# Tuning a nanobody against a bacterial sigma factor

The target is a bacterial RNA polymerase sigma factor: MGERNIDLELVRRVQGGERQAFDVLVLKYQHKVVKLVARYVSDQSEALDITQEAFLKAYRAIGKFRGDSAFYTWLYRIAINTAKNYLVAQSRRPLETDIDQQPPEQVEGPGRQSLRENATPENLLLRDEIETTVFSAIEALPEDLRTAITLRELEGLSYEEIALAMGCPVGTVRSRIFRAREAINNKLEPLLS

The starting nanobody is: DVQLVESGGGLVQAGGSLRVSCAASGRTFSTNTMGWFRQAPGKEREFVAAINLLLGNTYYADSVKGRFTISRDSAKNTVYLQMNSLKPEDTAVYYCAAGPPILYSPGSELEDYNYWGQGTQVTVSS

Backbone model:
Amino acid sequence: MGERNIDLELVRRVQGGERQAFDVLVLKYQHKVVKLVARYVSDQSEALDITQEAFLKAYRAIGKFRGDSAFYTWLYRIAINTAKNYLVAQSRRPLETDIDQQPPEQVEGPGRQSLRENATPENLLLRDEIETTVFSAIEALPEDLRTAITLRELEGLSYEEIALAMGCPVGTVRSRIFRAREAINNKLEPLLS
Amino acid sequence: DVQLVESGGGLVQAGGSLRVSCAASGRTFSTNTMGWFRQAPGKEREFVAAINLLLGNTYYADSVKGRFTISRDSAKNTVYLQMNSLKPEDTAVYYCAAGPPILYSPGSELEDYNYWGQGTQVTVSS
């Protein structure tokens, strides 16, 4: 049974009321989600909190998951959005100024300022459309291209690590990632014009 | 074709600040990420920071987190690297790069980038 089919079976069991099946999905993906979230926040305690919130959101939303994408793709989207929302909320907490660090250095951090400026309703809608388009395009790729691009773009493996994981030469990985990016960019072009 | 031109390098005292700029001209739809790398004498070129032009995500090497800020001005097609609390070990030629990463890749691999600028020298004196 393929990895995607195993996840889908677990999802169906959760949808049917078997909460323990979700615990298996959490155990399977917890470390990958923490690693993904850590790309947005440097504090380990915050990354763990965001990860927990992401799984809670996934559990609450799992009834809407229809298998149009792999479960990990759907879960990663929730985790990334949870991290982004956390950063926006953090930058809007002015009363947490009781920080031991110096007030003149309370200039908004680059991530907080960028997220606040990008949190307009129009920017959030465009971002959602881009992300939806990209994830849909990834799921439409042939398996070898989809695997390579997922490992590079979502899991952050180096080209050499992907070559090892896929059992192919690094030149093959470069070709697969290139073709995957070209296919995805072709889907994006109408949105960005 | 994409052309990248860095500017703003120079000499600065330790603890000081400097902003380098990268102006991009020419574009393809495959240039979704811009990044900064640096190369000190006798060392390999290393990742500093990247920004995804589609989603706005930013990424930093551990050695510069909290000190450096990458940002963009889409109207001028320009990316900036604000460098604060500079240390002598930040001395390097700083290179701008552009490439295709689309989603959440940190853009930290040299192989992620198709286009490179000529570099701008940053020197931090003790």

The site is mostly helical, with hydrophobic target residues (I130, V134, F135, L154, L192) and a polar stretch (R152, E153, Y159, R174, R181). Numbering is sequential along each chain, not an antibody scheme. All structures are models, and all binding effects are predicted from them rather than measured.

Each step alters the template, meaning the best design so far. Substituted positions are the binder's, and the residues they touch are the target's.

## Step 1

The substitutions are L to K at position 55, L to Q at 103 and E to Q at 109. L55 (CDR2) touches I130 and E131, while in CDR3, L103 meets V134 and E109 meets S158 and Y159.

Carrying these, the binder is probably far weaker than the template. No reliable pose emerges, perhaps because two hydrophobic contacts turn polar together.

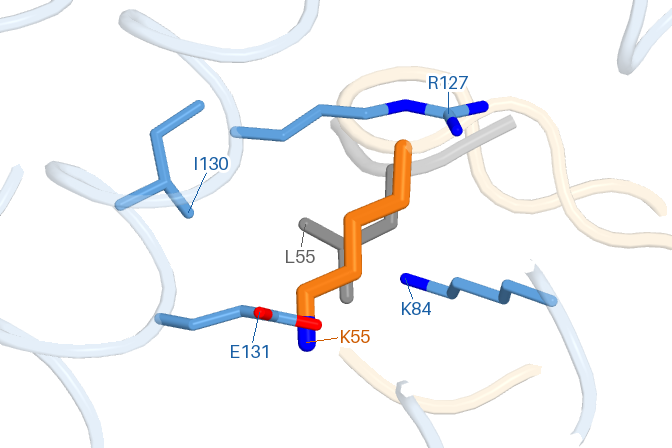
L to K at 55, overlaid on the template's pose near R127, I130 and E131, with old side chain gray, new orange and target residues blue. The close-ups each come from a single predicted structure, whose polar contacts are dashed; a bond that most other predictions lack is treated as absent in the text.

## Step 2

Next is L to A at position 54, where the CDR2 leucine rests against L192.

Under this substitution, predicted affinity holds about steady, and the template stays. Alanine only grazes L192, but the binder shifts, and its R27 gains a salt bridge to E189, which may compensate.

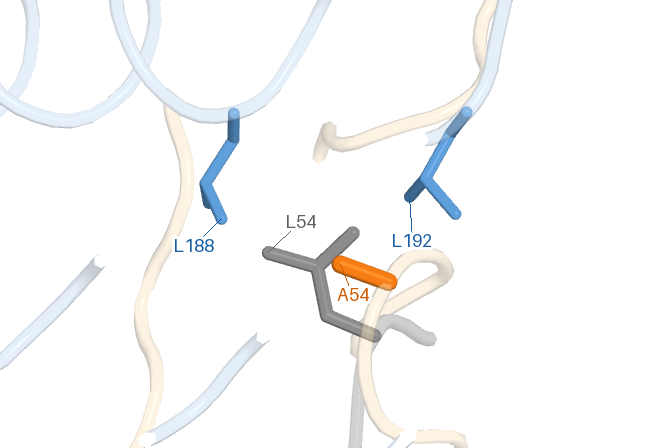
L to A at 54, beside L188 and L192.

## Step 3

Try L to A at position 103 and Y to L at 104. L103 contacts V134; Y104 lies against I80, F135 and L154 and hydrogen-bonds to E131.

Following these changes, the target is predicted to be bound worse. L104 keeps those hydrophobic neighbors but loses the E131 bond, and A103 makes no lasting contact. Either loss could matter.

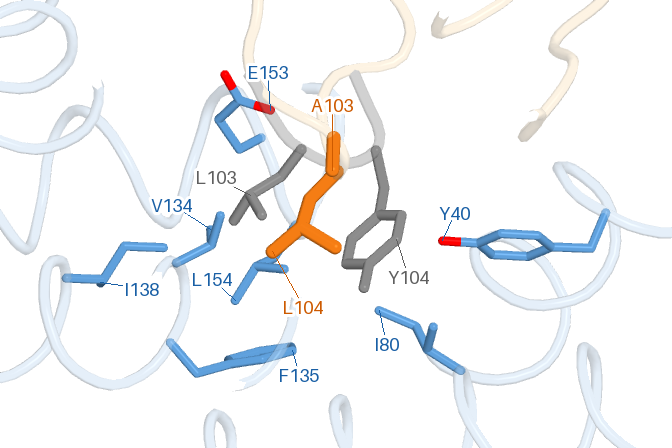
L to A at 103 and Y to L at 104, near V134, F135 and L154.

## Step 4

This step combines L to W at position 54, Y to D at 104 and S to R at 105. L54 touches L192, Y104 the F135 patch, and S105 makes backbone hydrogen bonds to E153.

The resulting binder is probably much weaker, with no dependable pose. The bulky newcomers might crowd the interface, but no single cause can be assigned.

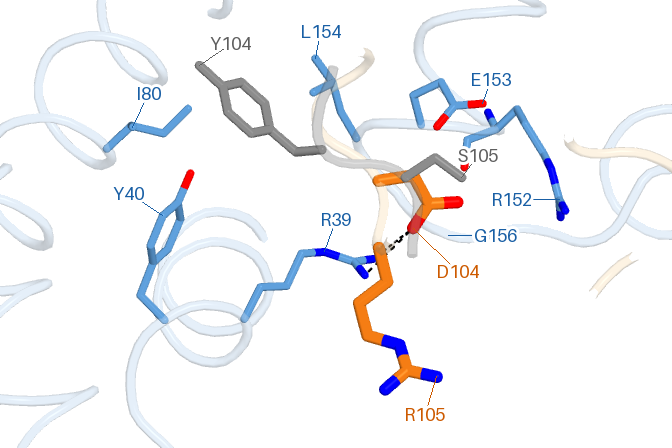
Y to D at 104 and S to R at 105, near R39, E153 and L154.

## Step 5

Now take E to N at position 111. This CDR3 glutamate leans on Y159 and salt-bridges R174.

Predicted affinity goes up, making this the new template. N111 hydrogen-bonds to R174 and, through its backbone, to Y159. The pose shifts, and binder E109 gains a salt bridge to R152 and a bond to Y159's backbone. The shorter, neutral side chain seems to let the loop form a fuller network.

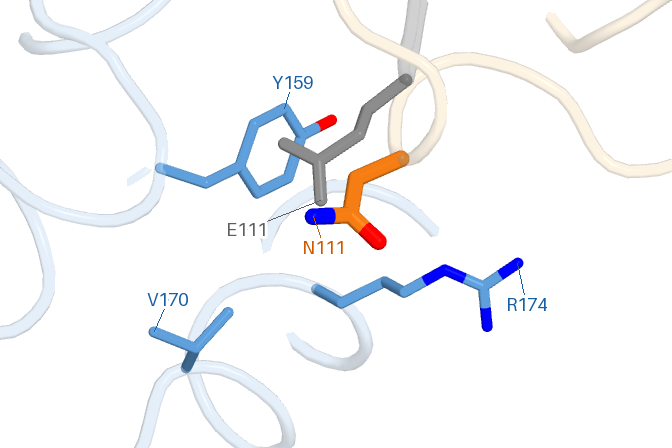
E to N at 111, with Y159, V170 and R174.

## Step 6

The substitutions are T to V at position 31, G to S at 56 and P to G at 100. T31 (CDR1) now hydrogen-bonds to N185, G56 skims S114, and P100 (CDR3) sits against F178 and R181.

The target is expected to be bound better, and all three carry forward. V31 has no stable contact, S56 brushes R127 and G100 scarcely reaches R181. These sparse contacts don't explain the gain.

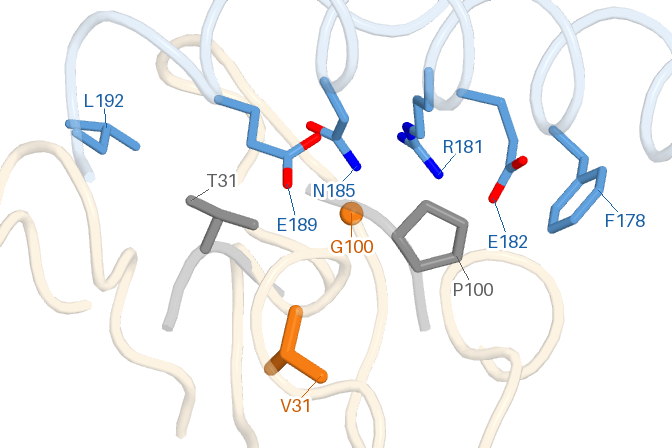
P to G at 100 and T to V at 31, near F178, R181 and N185.

## Step 7

Here we have S to G at position 30, L to F at 103 and N to L at 114. S30 grazes N185, L103 contacts V134, and N114 touches F178.

With these, the binder is probably no different, so the template stands. All three keep their partners, suggesting that position 103 has room for another nonpolar side chain.

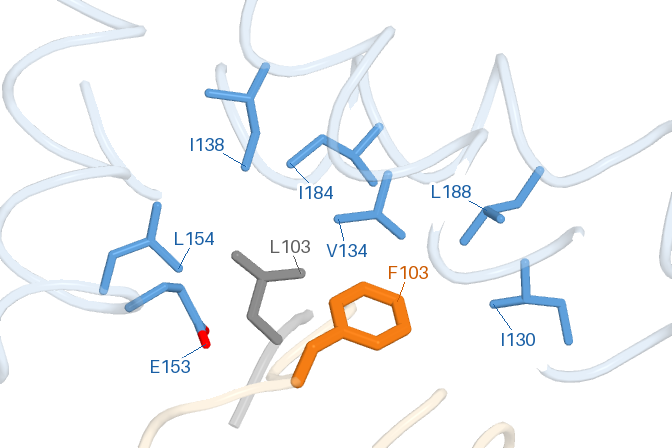
L to F at 103, near V134, I138 and L154.

## Step 8

Consider G to D at position 100 and D to S at 112. G100 lightly meets R181, while D112 salt-bridges R152 and R181 and hydrogen-bonds to Y159.

Predicted affinity drops sharply, and the model finds no convincing pose. Serine cannot replace those salt bridges, a plausible cause, though D100 may contribute.

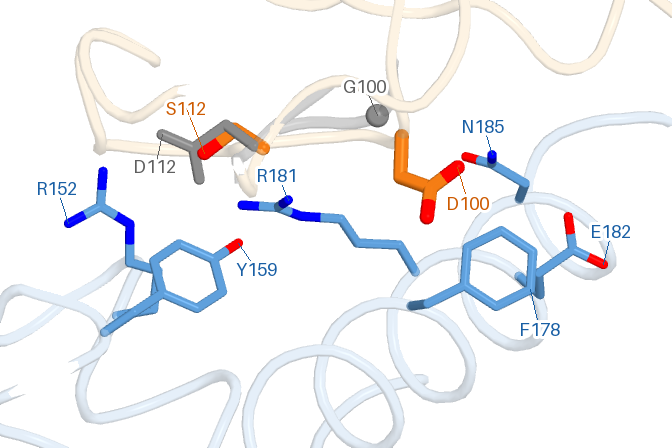
D to S at 112 and G to D at 100, overlaid on the template's pose near R152, Y159 and R181.

## Step 9

Next come L to D at position 55, N to H at 57 and P to N at 101. L55 lies along R127, I130 and E131, N57 brushes R127, and P101 contacts R181.

The target is expected to be bound worse than by the template. H57 finds Y40, but D55 and N101 make only glancing contacts, so lost packing may be responsible.

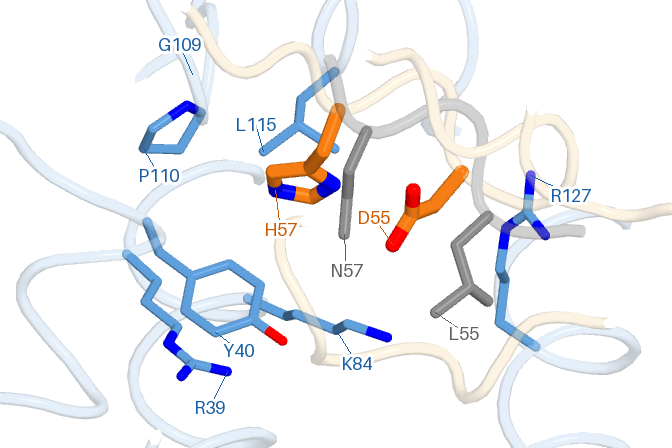
L to D at 55 and N to H at 57, near Y40, K84 and R127.

## Step 10

This pairs F to N at position 29 with Y to D at 104. F29 (CDR1) touches E189; Y104 now rests on Y40 and hydrogen-bonds to E131.

Carrying both, the binder is probably stronger, and it becomes the template. Neither new residue makes much contact, but the pose shifts and binder P101 meets E153. Shedding aromatic bulk may let CDR3 settle differently. D104 also appeared in step 4, so its effect may depend on context.

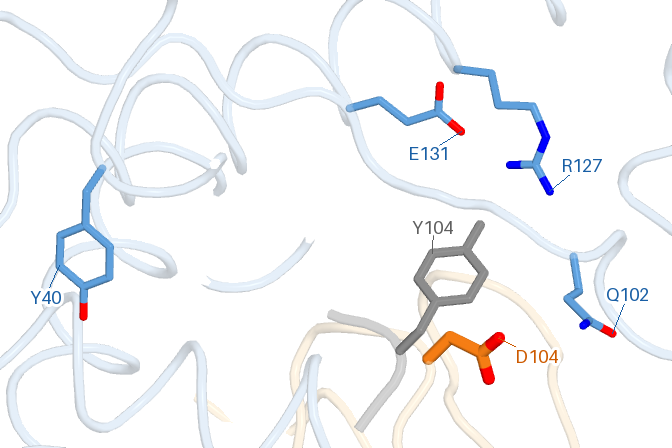
Y to D at 104, with Y40, R127 and E131.

## Step 11

The substitutions are L to V at position 55, S to A at 105 and D to G at 112. L55 now just skims L115 and R127, S105 touches E153, and D112 bridges R152 and R181.

Under these, predicted affinity falls a long way. V55 engages R127, but A105 leaves E153 and G112 keeps only a backbone bond to R181. The missing carboxylate is again a suspect.

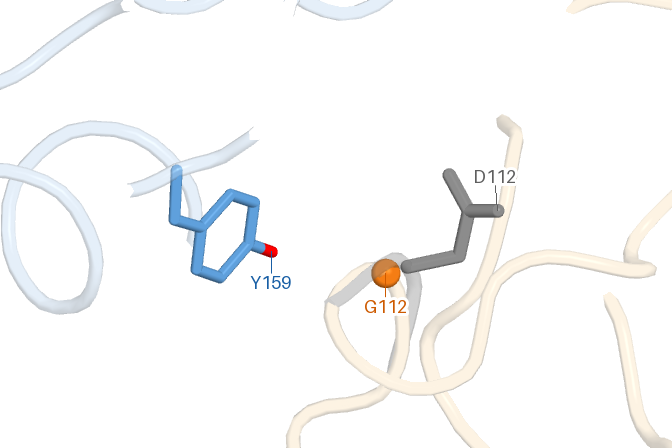
D to G at 112 beside Y159, with the old binder overlaid on the new pose.

## Step 12

Try I to L at position 51, L to R at 55 and G to I at 100. I51 has no persistent contact, L55 brushes R127, and G100 grazes R181.

The target is predicted to be bound far worse, and no trustworthy pose results. R55 might repel R127, or branched I100 might distort the loop.

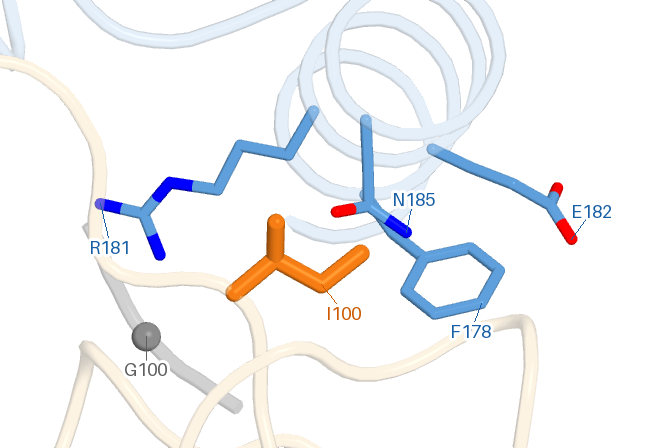
G to I at 100, near F178, R181 and N185.

## Step 13

Now it is E to L at position 109 and N to Y at 114. E109 bonds to R152 and Y159's backbone, and N114 touches F178.

The modified binder is probably weaker. Y114 adds a hydrogen bond to R181, but L109 only rests against R152 and Y159. Losing the salt bridge and backbone bond plausibly outweighs the addition.

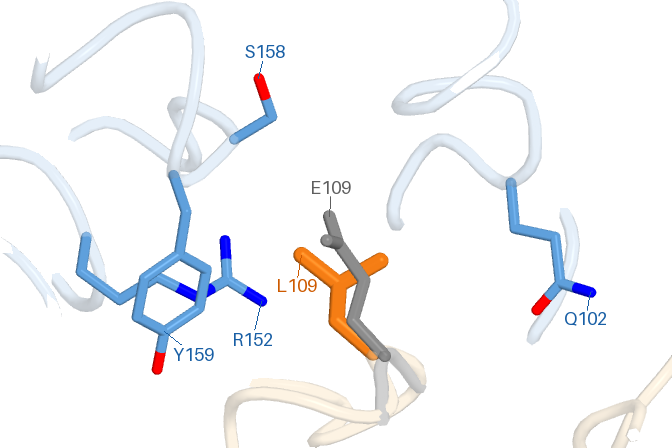
E to L at 109 near R152, S158 and Y159, with the old binder overlaid on the new pose.

## Step 14

This step makes L to M at position 55, L to Y at 103 and D to I at 104. L55 and D104 make light contacts, while L103 nestles among V134, F135, E153 and L154.

Computed affinity goes down steeply. I104 takes over F135 and L154, and M55 reaches I130, but Y103 contacts only E131 and V134 and loses its backbone bond to E153. Tyrosine's hydroxyl may suit that greasy patch poorly.

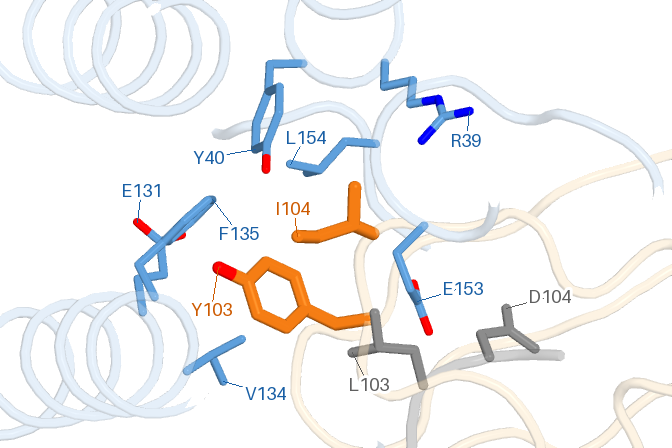
L to Y at 103 and D to I at 104, near V134, F135 and L154.

## Step 15

Take L to V at position 54, S to G at 56 and P to A at 101. L54 contacts I130 and L192, S56 has no regular partner, and P101 meets E153.

The target is predicted to be bound much worse. V54 keeps both partners, but A101 only grazes E153, and binder D112 loses its backbone bond to R181. Proline may have been bracing the loop.

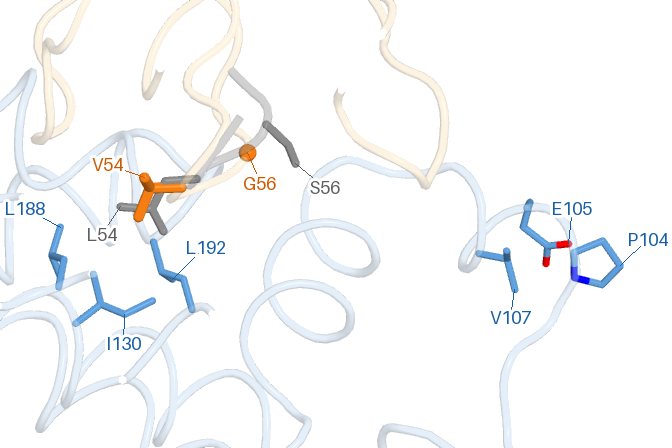
L to V at 54 and S to G at 56, near I130, L188 and L192.

## Step 16

Here the substitutions are I to Q at position 102, S to D at 108 and D to Y at 112. I102 lies against V134, R181 and I184, S108 brushes R152, and D112 pairs with R152 and R181.

Carrying these, the binder is probably far weaker, without a credible pose. Removing both a hydrophobic anchor and the salt bridges could explain it.

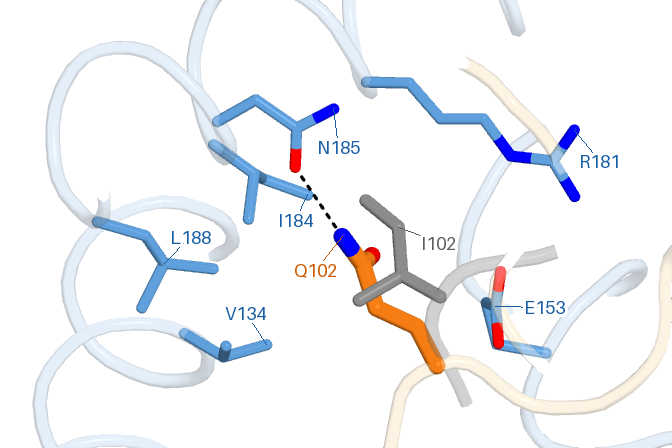
I to Q at 102, near V134, R181 and I184.

## Step 17

Consider N to E at position 32 and L to S at 55. N32 (CDR1) hydrogen-bonds to N185, and L55 skims L115 and R127.

Predicted affinity plunges, and no pose is well supported. E32 might disrupt the N185 bond, though S55 cannot be excluded.

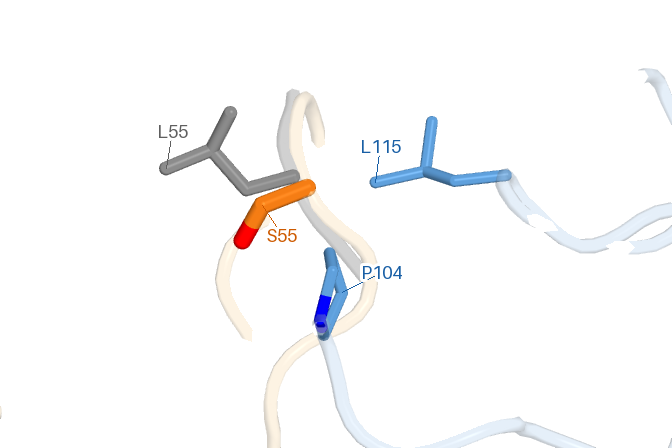
L to S at 55, overlaid on the template's pose near target P104 and L115.

## What this target wants

The best design comes from step 10, keeps the substitutions from steps 5 and 6, and is predicted to bind far better than the start: DVQLVESGGGLVQAGGSLRVSCAASGRTNSVNTMGWFRQAPGKEREFVAAINLLLSNTYYADSVKGRFTISRDSAKNTVYLQMNSLKPEDTAVYYCAAGGPILDSPGSELNDYNYWGQGTQVTVSS

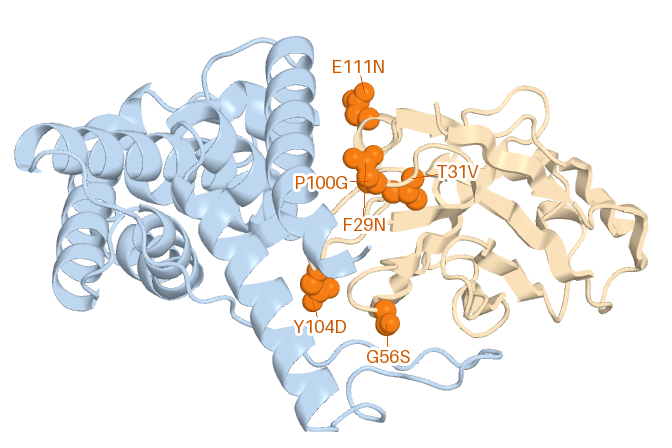
The final complex, with target pale blue, binder pale orange and substituted side chains as orange spheres.

The predictions favor an interface carried by CDR3. Its hydrophobic half puts binder I102 and L103 against target V134, F135, L154 and I184, with backbone bonds to E153, which binder P101 and S105 also touch. Phenylalanine appears tolerated at 103.

Its polar half wants carboxylates at binder 109 and 112, facing target R152 and, for 112, R181. Neutral N111 suits target Y159 and R174 better than glutamate, the only gain traced to a single substitution. Around the edge, binder N32 bonds to N185, L54 covers I130 and L192, and N114 touches F178. Binder positions 29 and 104 need not be aromatic.

The predictions argue against removing either carboxylate, putting polar residues at 102 or 103, or replacing G100, P101 or L55, despite L55's light final contacts. Those warnings all come from combined substitutions, so treat each as an inference.